A phenylalanine in a loop, just beyond a short helix, is the most distinctive residue of the surface examined here. It belongs to the target, a bacterial thioredoxin family protein, and the binder is a nanobody.

Target sequence: MKVEVLGPGCKNCDDLYSNVLKAVEQAGLTGKVQVEKVEDIDYFIKMGVFSTPALVIDGQIVSTSRVLSADEVVEAFQGHGIC

Starting binder: EVQLVESGGGLVQPGGSLRLSCAASRFPFSDYDMYWVRQAPGKGLEWVSEISDDGTTIKYPDSVKGRFTISRDNAKNTLYLQMNSLRPEDTAVYYCAALLYIYEDGDEIARLYRGQGTLVTVSS

All structures and effects on binding described here are computed, not measured. Numbering is sequential along each chain, not by an antibody scheme. Mutations are always in the binder, whose variable loops are CDR1, CDR2 and CDR3. The starting design, our first running best, has no reliably modelled position on the target.

## Trial 1

Problem: What does Tyr101→Val + Glu108→Trp + Leu112→Met do to predicted affinity?

Solution: It leaves it about the same. The binder has no dependable pose with or without these CDR3 mutations, so contacts cannot be compared.

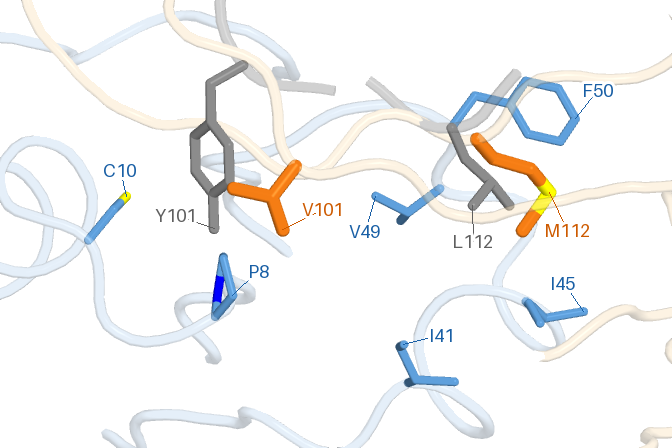
Leu112→Met and Tyr101→Val near target Pro8, Ile41 and Phe50, with old side chains gray, new ones orange and target residues blue. The close-ups each come from a single predicted structure, whose polar contacts are dashed; the discussion ignores those that don't recur across predictions.

## Trial 2

Problem: If the binder carried Ala110→Pro, would its modelled binding get stronger?

Solution: No, it would weaken. Proline stiffens the CDR3 backbone and removes a hydrogen-bond donor, but without a trustworthy pose that explanation is a guess.

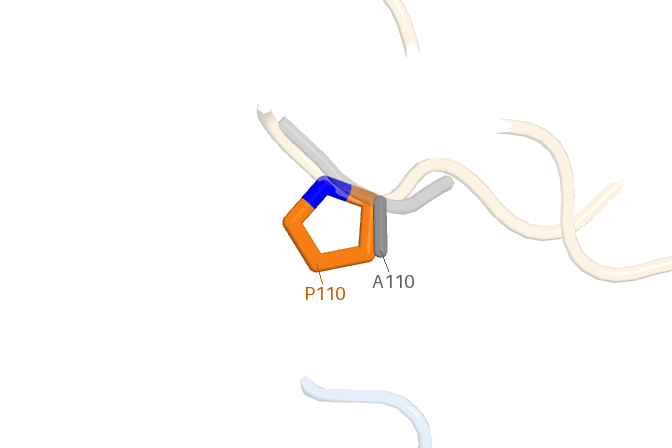
Ala110→Pro, with the old binder laid onto the new pose and no target residue close enough to draw.

## Trial 3

Problem: After Ile109→Tyr, does predicted binding go down?

Solution: No, it stays level. A larger, aromatic side chain in CDR3 leaves the binder's placement unresolved.

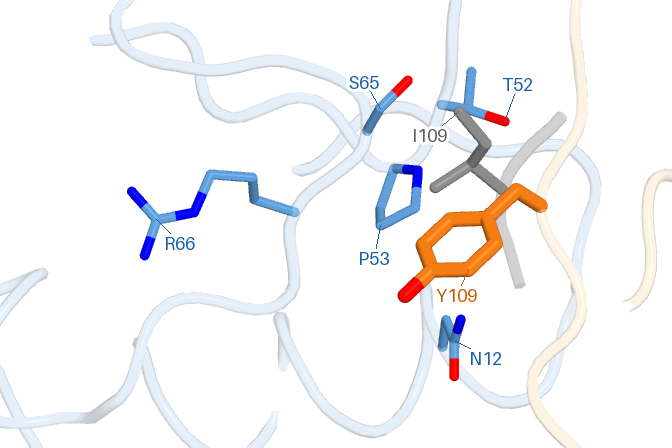
Ile109→Tyr beside target Thr52, Pro53 and Ser65.

## Trial 4

Problem: Is the Asp107→Asn version expected to bind better than the running best?

Solution: No, they are on par. Removing this CDR3 negative charge while keeping the shape produces no convincing pose.

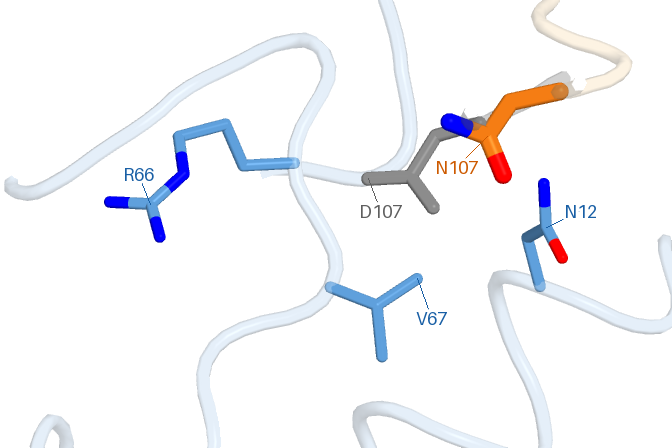
Asp107→Asn near target Asn12, Arg66 and Val67.

## Trial 5

Problem: What does Leu99→Ile + Glu104→Ser + Glu108→Asn do to computed affinity?

Solution: It reduces it. CDR3 loses two negative charges and reshapes a hydrophobic side chain, but no reliable contacts show which change matters.

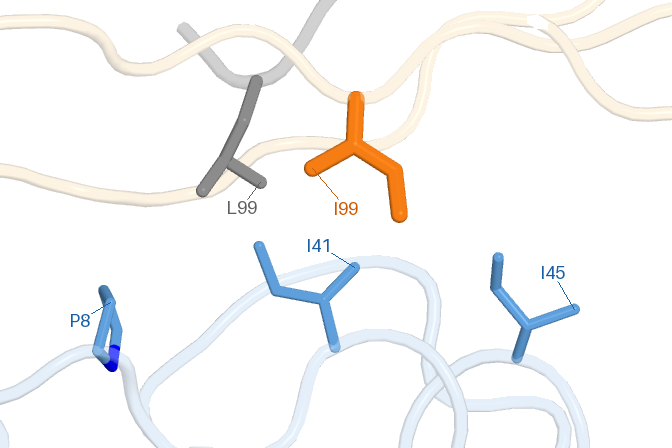
Leu99→Ile with target Pro8, Ile41 and Ile45.

## Trial 6

Problem: With Asp107→Ala, would predicted binding get stronger?

Solution: No, it would stay about the same. Like asparagine, alanine makes little difference here while the binder remains unsettled.

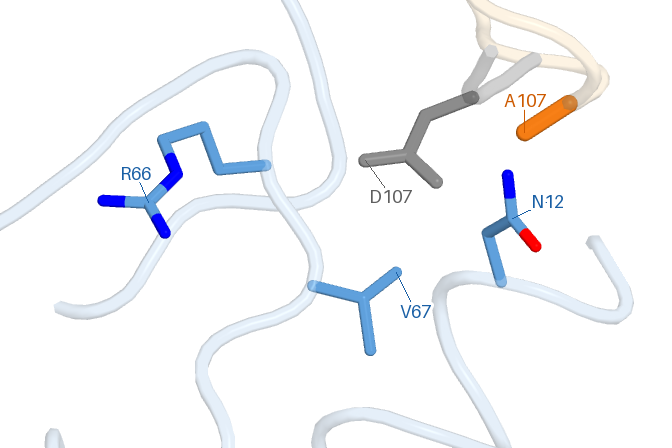
Asp107→Ala near target Asn12, Arg66 and Val67.

## Trial 7

Problem: After Tyr35→Trp + Glu108→Gln + Leu112→Val, does modelled binding go down?

Solution: Yes, it does. CDR1 gains bulk, while CDR3 loses a charge and some hydrophobic reach. Placement stays uncertain, and so does the cause.

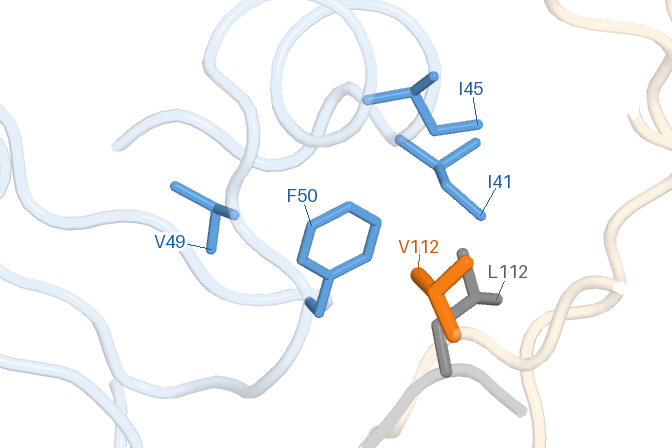
Leu112→Val with target Ile45, Val49 and Phe50.

## Trial 8

Problem: Is the Tyr35→Asn + Asp53→Pro + Ile109→Val version a better binder than the running best?

Solution: Yes, it is predicted to be better, and it becomes the running best. A credible pose appears: binder Asn35 rests against target Ile41, and binder Val109 against target Pro53 and Ser65. The binder's own Pro53, in CDR2, makes no lasting contact. Smaller side chains at 35 and 109 may let the surfaces meet, though no mutation is tested alone.

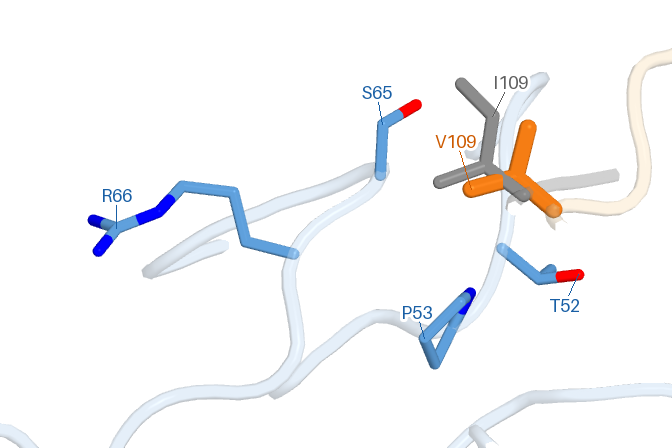
Ile109→Val beside target Thr52, Pro53 and Ser65.

## Trial 9

Problem: What does Asp33→Asn + Leu99→Met + Leu112→Met do to predicted affinity?

Solution: It leaves it roughly unchanged, and the mutations are dropped. The methionines repeat the leucines' contacts: 99 with target Ile41 and Phe44, and 112 with target Phe50, including a backbone hydrogen bond. Binder position 33 still has no steady partner, and binder Trp47 loses touch with target Ile45.

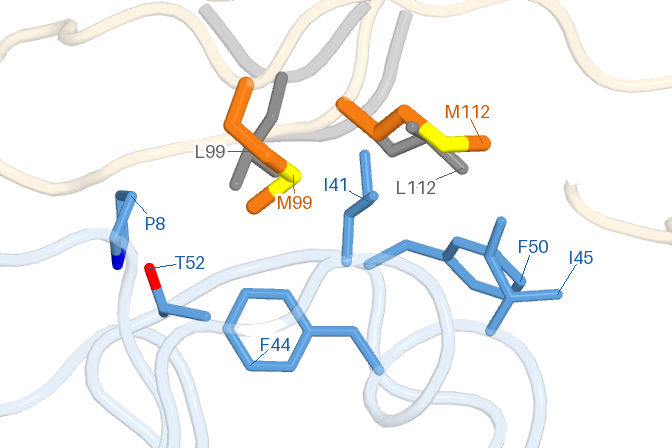
Leu99→Met and Leu112→Met among target Ile41, Phe44, Ile45 and Phe50.

## Trial 10

Problem: If the binder carried Leu99→Met + Glu108→Trp + Leu112→Met, would its modelled binding get stronger?

Solution: Yes, it would, and all three mutations are carried forward. The pose shifts. Keeping the leucines' contacts, Met99 adds target Ile45, and Met112 adds target Ile45 and Gly48. Trp108 gives up a backbone hydrogen bond to target Asn12 and only grazes target Pro8 and Cys10.

Binder Asn35 moves from target Ile41 to Ile45, binder Trp47 moves onto target Lys46, and binder Asp33 nears the like-charged target Asp42. Since trial 9 has the same methionines, the gain probably depends on adding Trp108 or keeping Asp33, although neither one's contacts explain it.

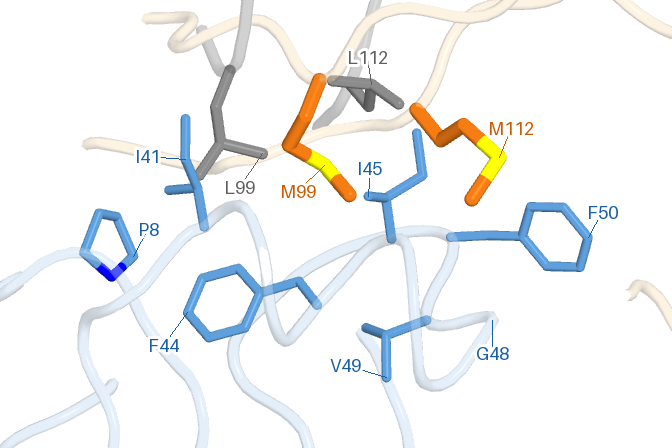
Leu112→Met and Leu99→Met with target Ile41, Phe44, Ile45, Gly48 and Phe50.

## Trial 11

Problem: After Asp33→Ser + Glu50→Thr + Ala110→Thr, does predicted binding go down?

Solution: Yes, sharply, and the pose becomes unreliable. Removing two acids near target Asp42 ought to ease repulsion. However, binder Ala110 nestles against target Pro8 and Phe44 while its backbone hydrogen-bonds to target Thr52, and branched threonine may not fit there.

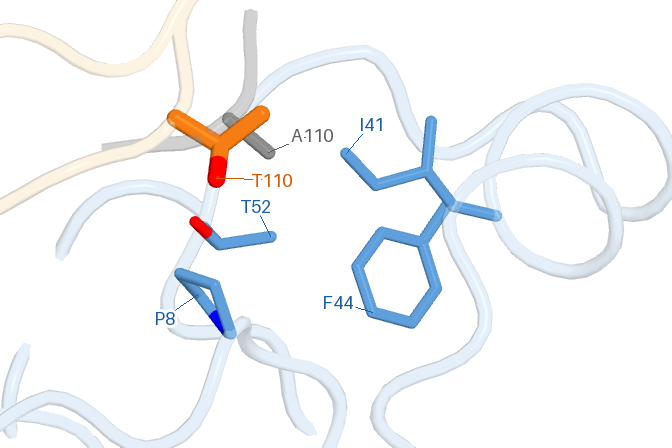
Ala110→Thr among target Pro8, Phe44 and Thr52.

## Trial 12

Problem: Is the Glu50→Ser + Asp107→Pro + Arg111→Ser version expected to bind better than the running best?

Solution: No, it is far poorer, with no settled pose. In the running best, Asp107 lies against target Cys10, Lys11 and Asn12, hydrogen-bonding to the backbone of the latter two, and binder Arg111 bonds to target Ser51. Proline's side chain cannot accept hydrogen bonds, a plausible part of the loss.

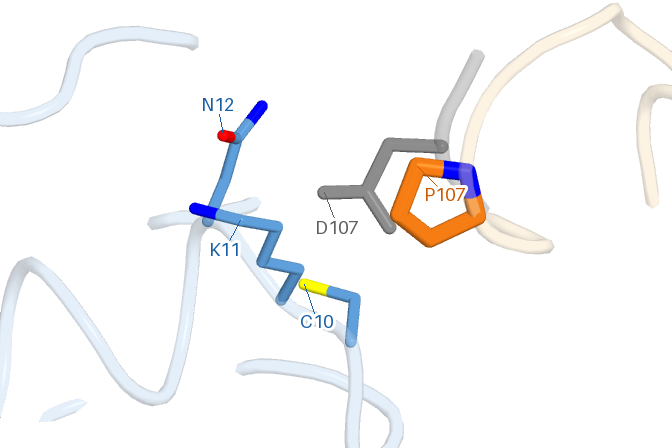
Asp107→Pro, laid onto the earlier pose, by target Cys10, Lys11 and Asn12.

## Trial 13

Problem: What does Asn35→Val do to computed affinity?

Solution: It reduces it. Valine touches target Ile45 as asparagine does, but binder Met112 loses contact with target Gly48. A small polar residue may support the local packing better than a branched hydrophobic one.

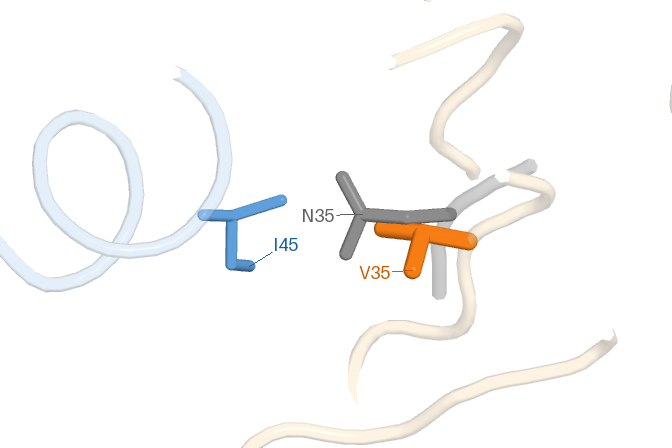
Asn35→Val next to target Ile45.

## Trial 14

Problem: With Met99→Tyr + Arg111→Glu + Met112→Leu, would predicted binding get stronger?

Solution: No, it would weaken greatly, leaving no clear placement. Rigid tyrosine may crowd target Ile41, Phe44 and Ile45, where flexible methionine fits. Reversing the charge of binder Arg111, the partner of target Ser51, could also contribute.

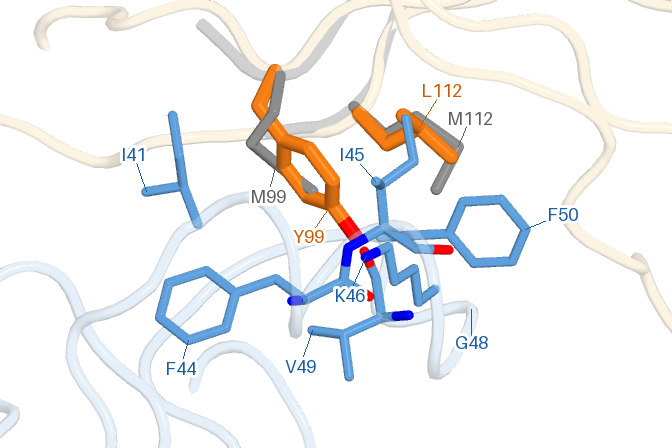
Met99→Tyr and Met112→Leu, laid onto the earlier pose, near target Phe44, Ile45 and Phe50.

## Trial 15

Problem: After Lys59→Arg + Val109→Ala + Ala110→Ser, does modelled binding go down?

Solution: Yes, a long way, and the pose shifts. Arg59 keeps the salt bridge to target Asp42, and position 109 only brushes the target either way. Ser110 loses alanine's contact with target Phe44 and one of its bonds to target Thr52, suggesting that a hydroxyl suits this hydrophobic spot poorly, though the mutation is not isolated.

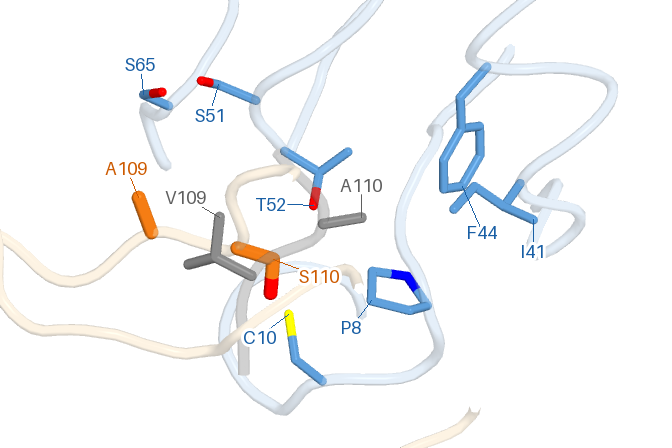
Ala110→Ser and Val109→Ala with target Pro8, Phe44, Thr52 and Ser65.

## Trial 16

Problem: Is the Glu50→Asp + Tyr101→Arg + Asp107→Thr version a better binder than the running best?

Solution: No, it is predicted to be much poorer. Arg101 loses tyrosine's packing against target Pro8 and Ile41. Thr107 loses aspartate's hydrogen bonds and scarcely reaches target Asn12. These losses apparently outweigh any relief as the shorter Asp50 withdraws from target Asp42.

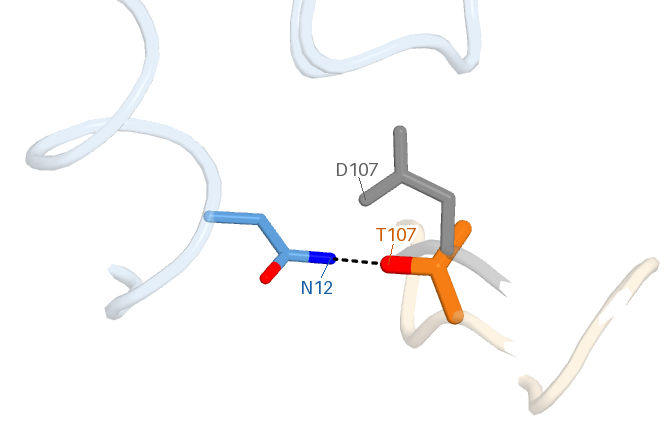
Asp107→Thr near target Asn12, with the old binder laid onto the new pose.

## Trial 17

Problem: What does Asp33→Lys + Asp107→Glu + Ala110→Val do to predicted affinity?

Solution: It reduces it severely, and no dependable pose remains. Lysine could attract target Asp42, but glutamate may be too long for the bonds to target Lys11 and Asn12, and valine too bulky beside target Pro8 and Phe44.

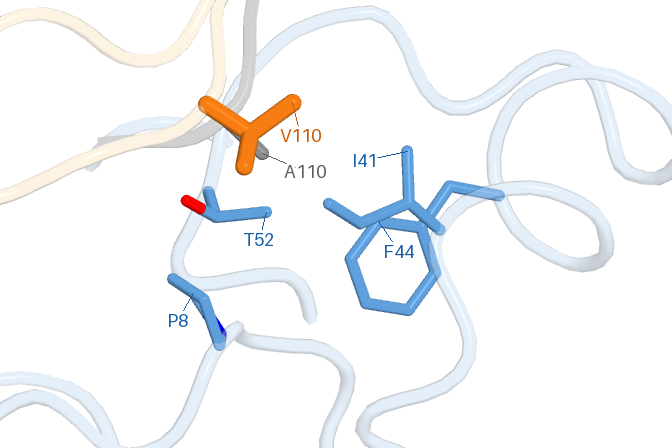
Ala110→Val among target Pro8, Phe44 and Thr52.

## Trial 18

Problem: If the binder carried Met99→Tyr + Trp108→Tyr + Met112→Leu, would its modelled binding get stronger?

Solution: No, it would be far weaker. Placement becomes uncertain as in trial 14, this time with binder Arg111 intact. Leu112 is compatible with a pose in trial 8, and Trp108 makes only glancing contact, so suspicion falls on tyrosine at 99.

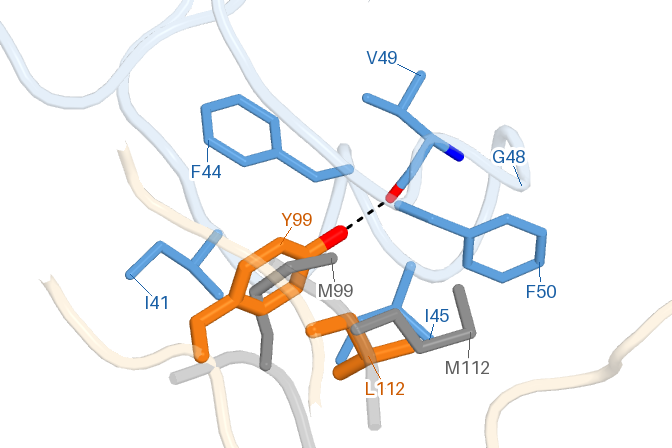
Met99→Tyr and Met112→Leu near target Ile41, Phe44, Ile45 and Phe50.

## Trial 19

Problem: After Tyr101→Val, does predicted binding go down?

Solution: No, it rises greatly, giving a new running best. Valine sits against target Pro8 and Ile41 just as tyrosine does, and binder Arg111 loses its bond to target Ser51, so the contacts do not explain the gain. A compact side chain may simply fit with less strain. The same mutation is part of trial 1, which brings no gain, so its value probably depends on the surrounding interface.

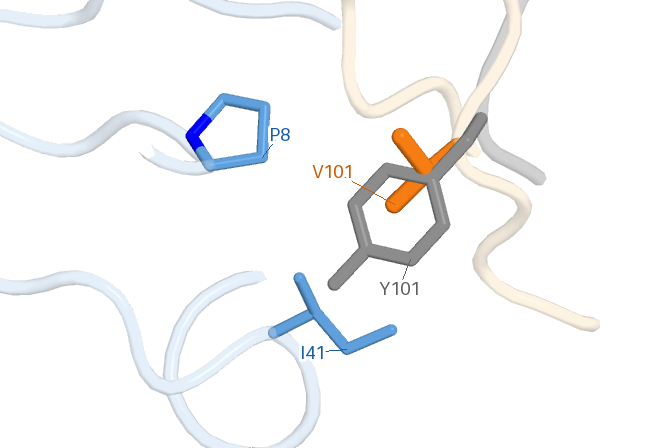
Tyr101→Val against target Pro8 and Ile41.

## The best design

The best design overall comes from trial 19 and is predicted to bind far better than the start, with a confidently modelled interface. It carries Tyr35→Asn + Asp53→Pro + Leu99→Met + Tyr101→Val + Glu108→Trp + Ile109→Val + Leu112→Met.

Final binder: EVQLVESGGGLVQPGGSLRLSCAASRFPFSDYDMNWVRQAPGKGLEWVSEISPDGTTIKYPDSVKGRFTISRDNAKNTLYLQMNSLRPEDTAVYYCAAMLVIYEDGDWVARMYRGQGTLVTVSS

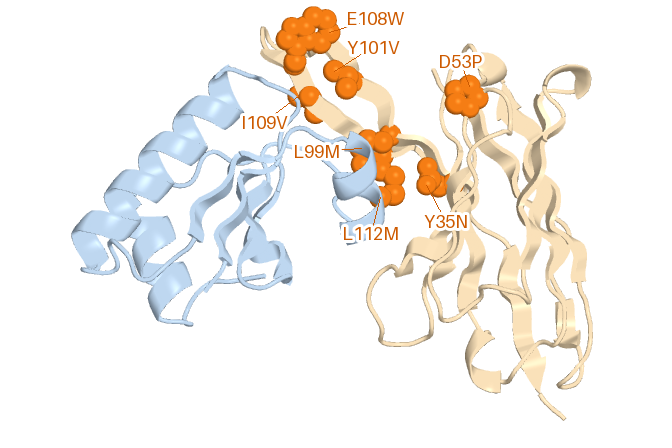
The final complex, with the target pale blue, the binder pale orange and side chains that differ from the start as orange spheres.

## What this target wants

The predictions favor a CDR3 that covers the target's hydrophobic patch with compact or flexible side chains. Binder Met99 lies on target Ile41, Phe44 and Ile45, binder Val101 on target Pro8 and Ile41, and binder Met112 on target Ile45, Gly48 and Phe50. Binder Ala110 tucks against target Pro8 and Phe44. Outside CDR3, the binder's small, polar Asn35 meets target Ile45, and its framework Leu45 and Arg114 lean on target Phe50.

Hydrogen bonds appear to align the loop: the backbones of binder 110 and 112 pair with target Thr52 and Phe50, and the short acid of binder Asp107 engages target Lys11 and Asn12. Binder Glu50 adds a salt bridge to target Lys46.

The predictions disfavor valine at binder position 35 and tyrosine at 101. Mostly on the evidence of combined mutations, they also argue against tyrosine at 99, anything larger than alanine at 110, and replacing Asp107 once it is engaged. Preserving these close fits seems to matter more than relieving the like charges around target Asp42.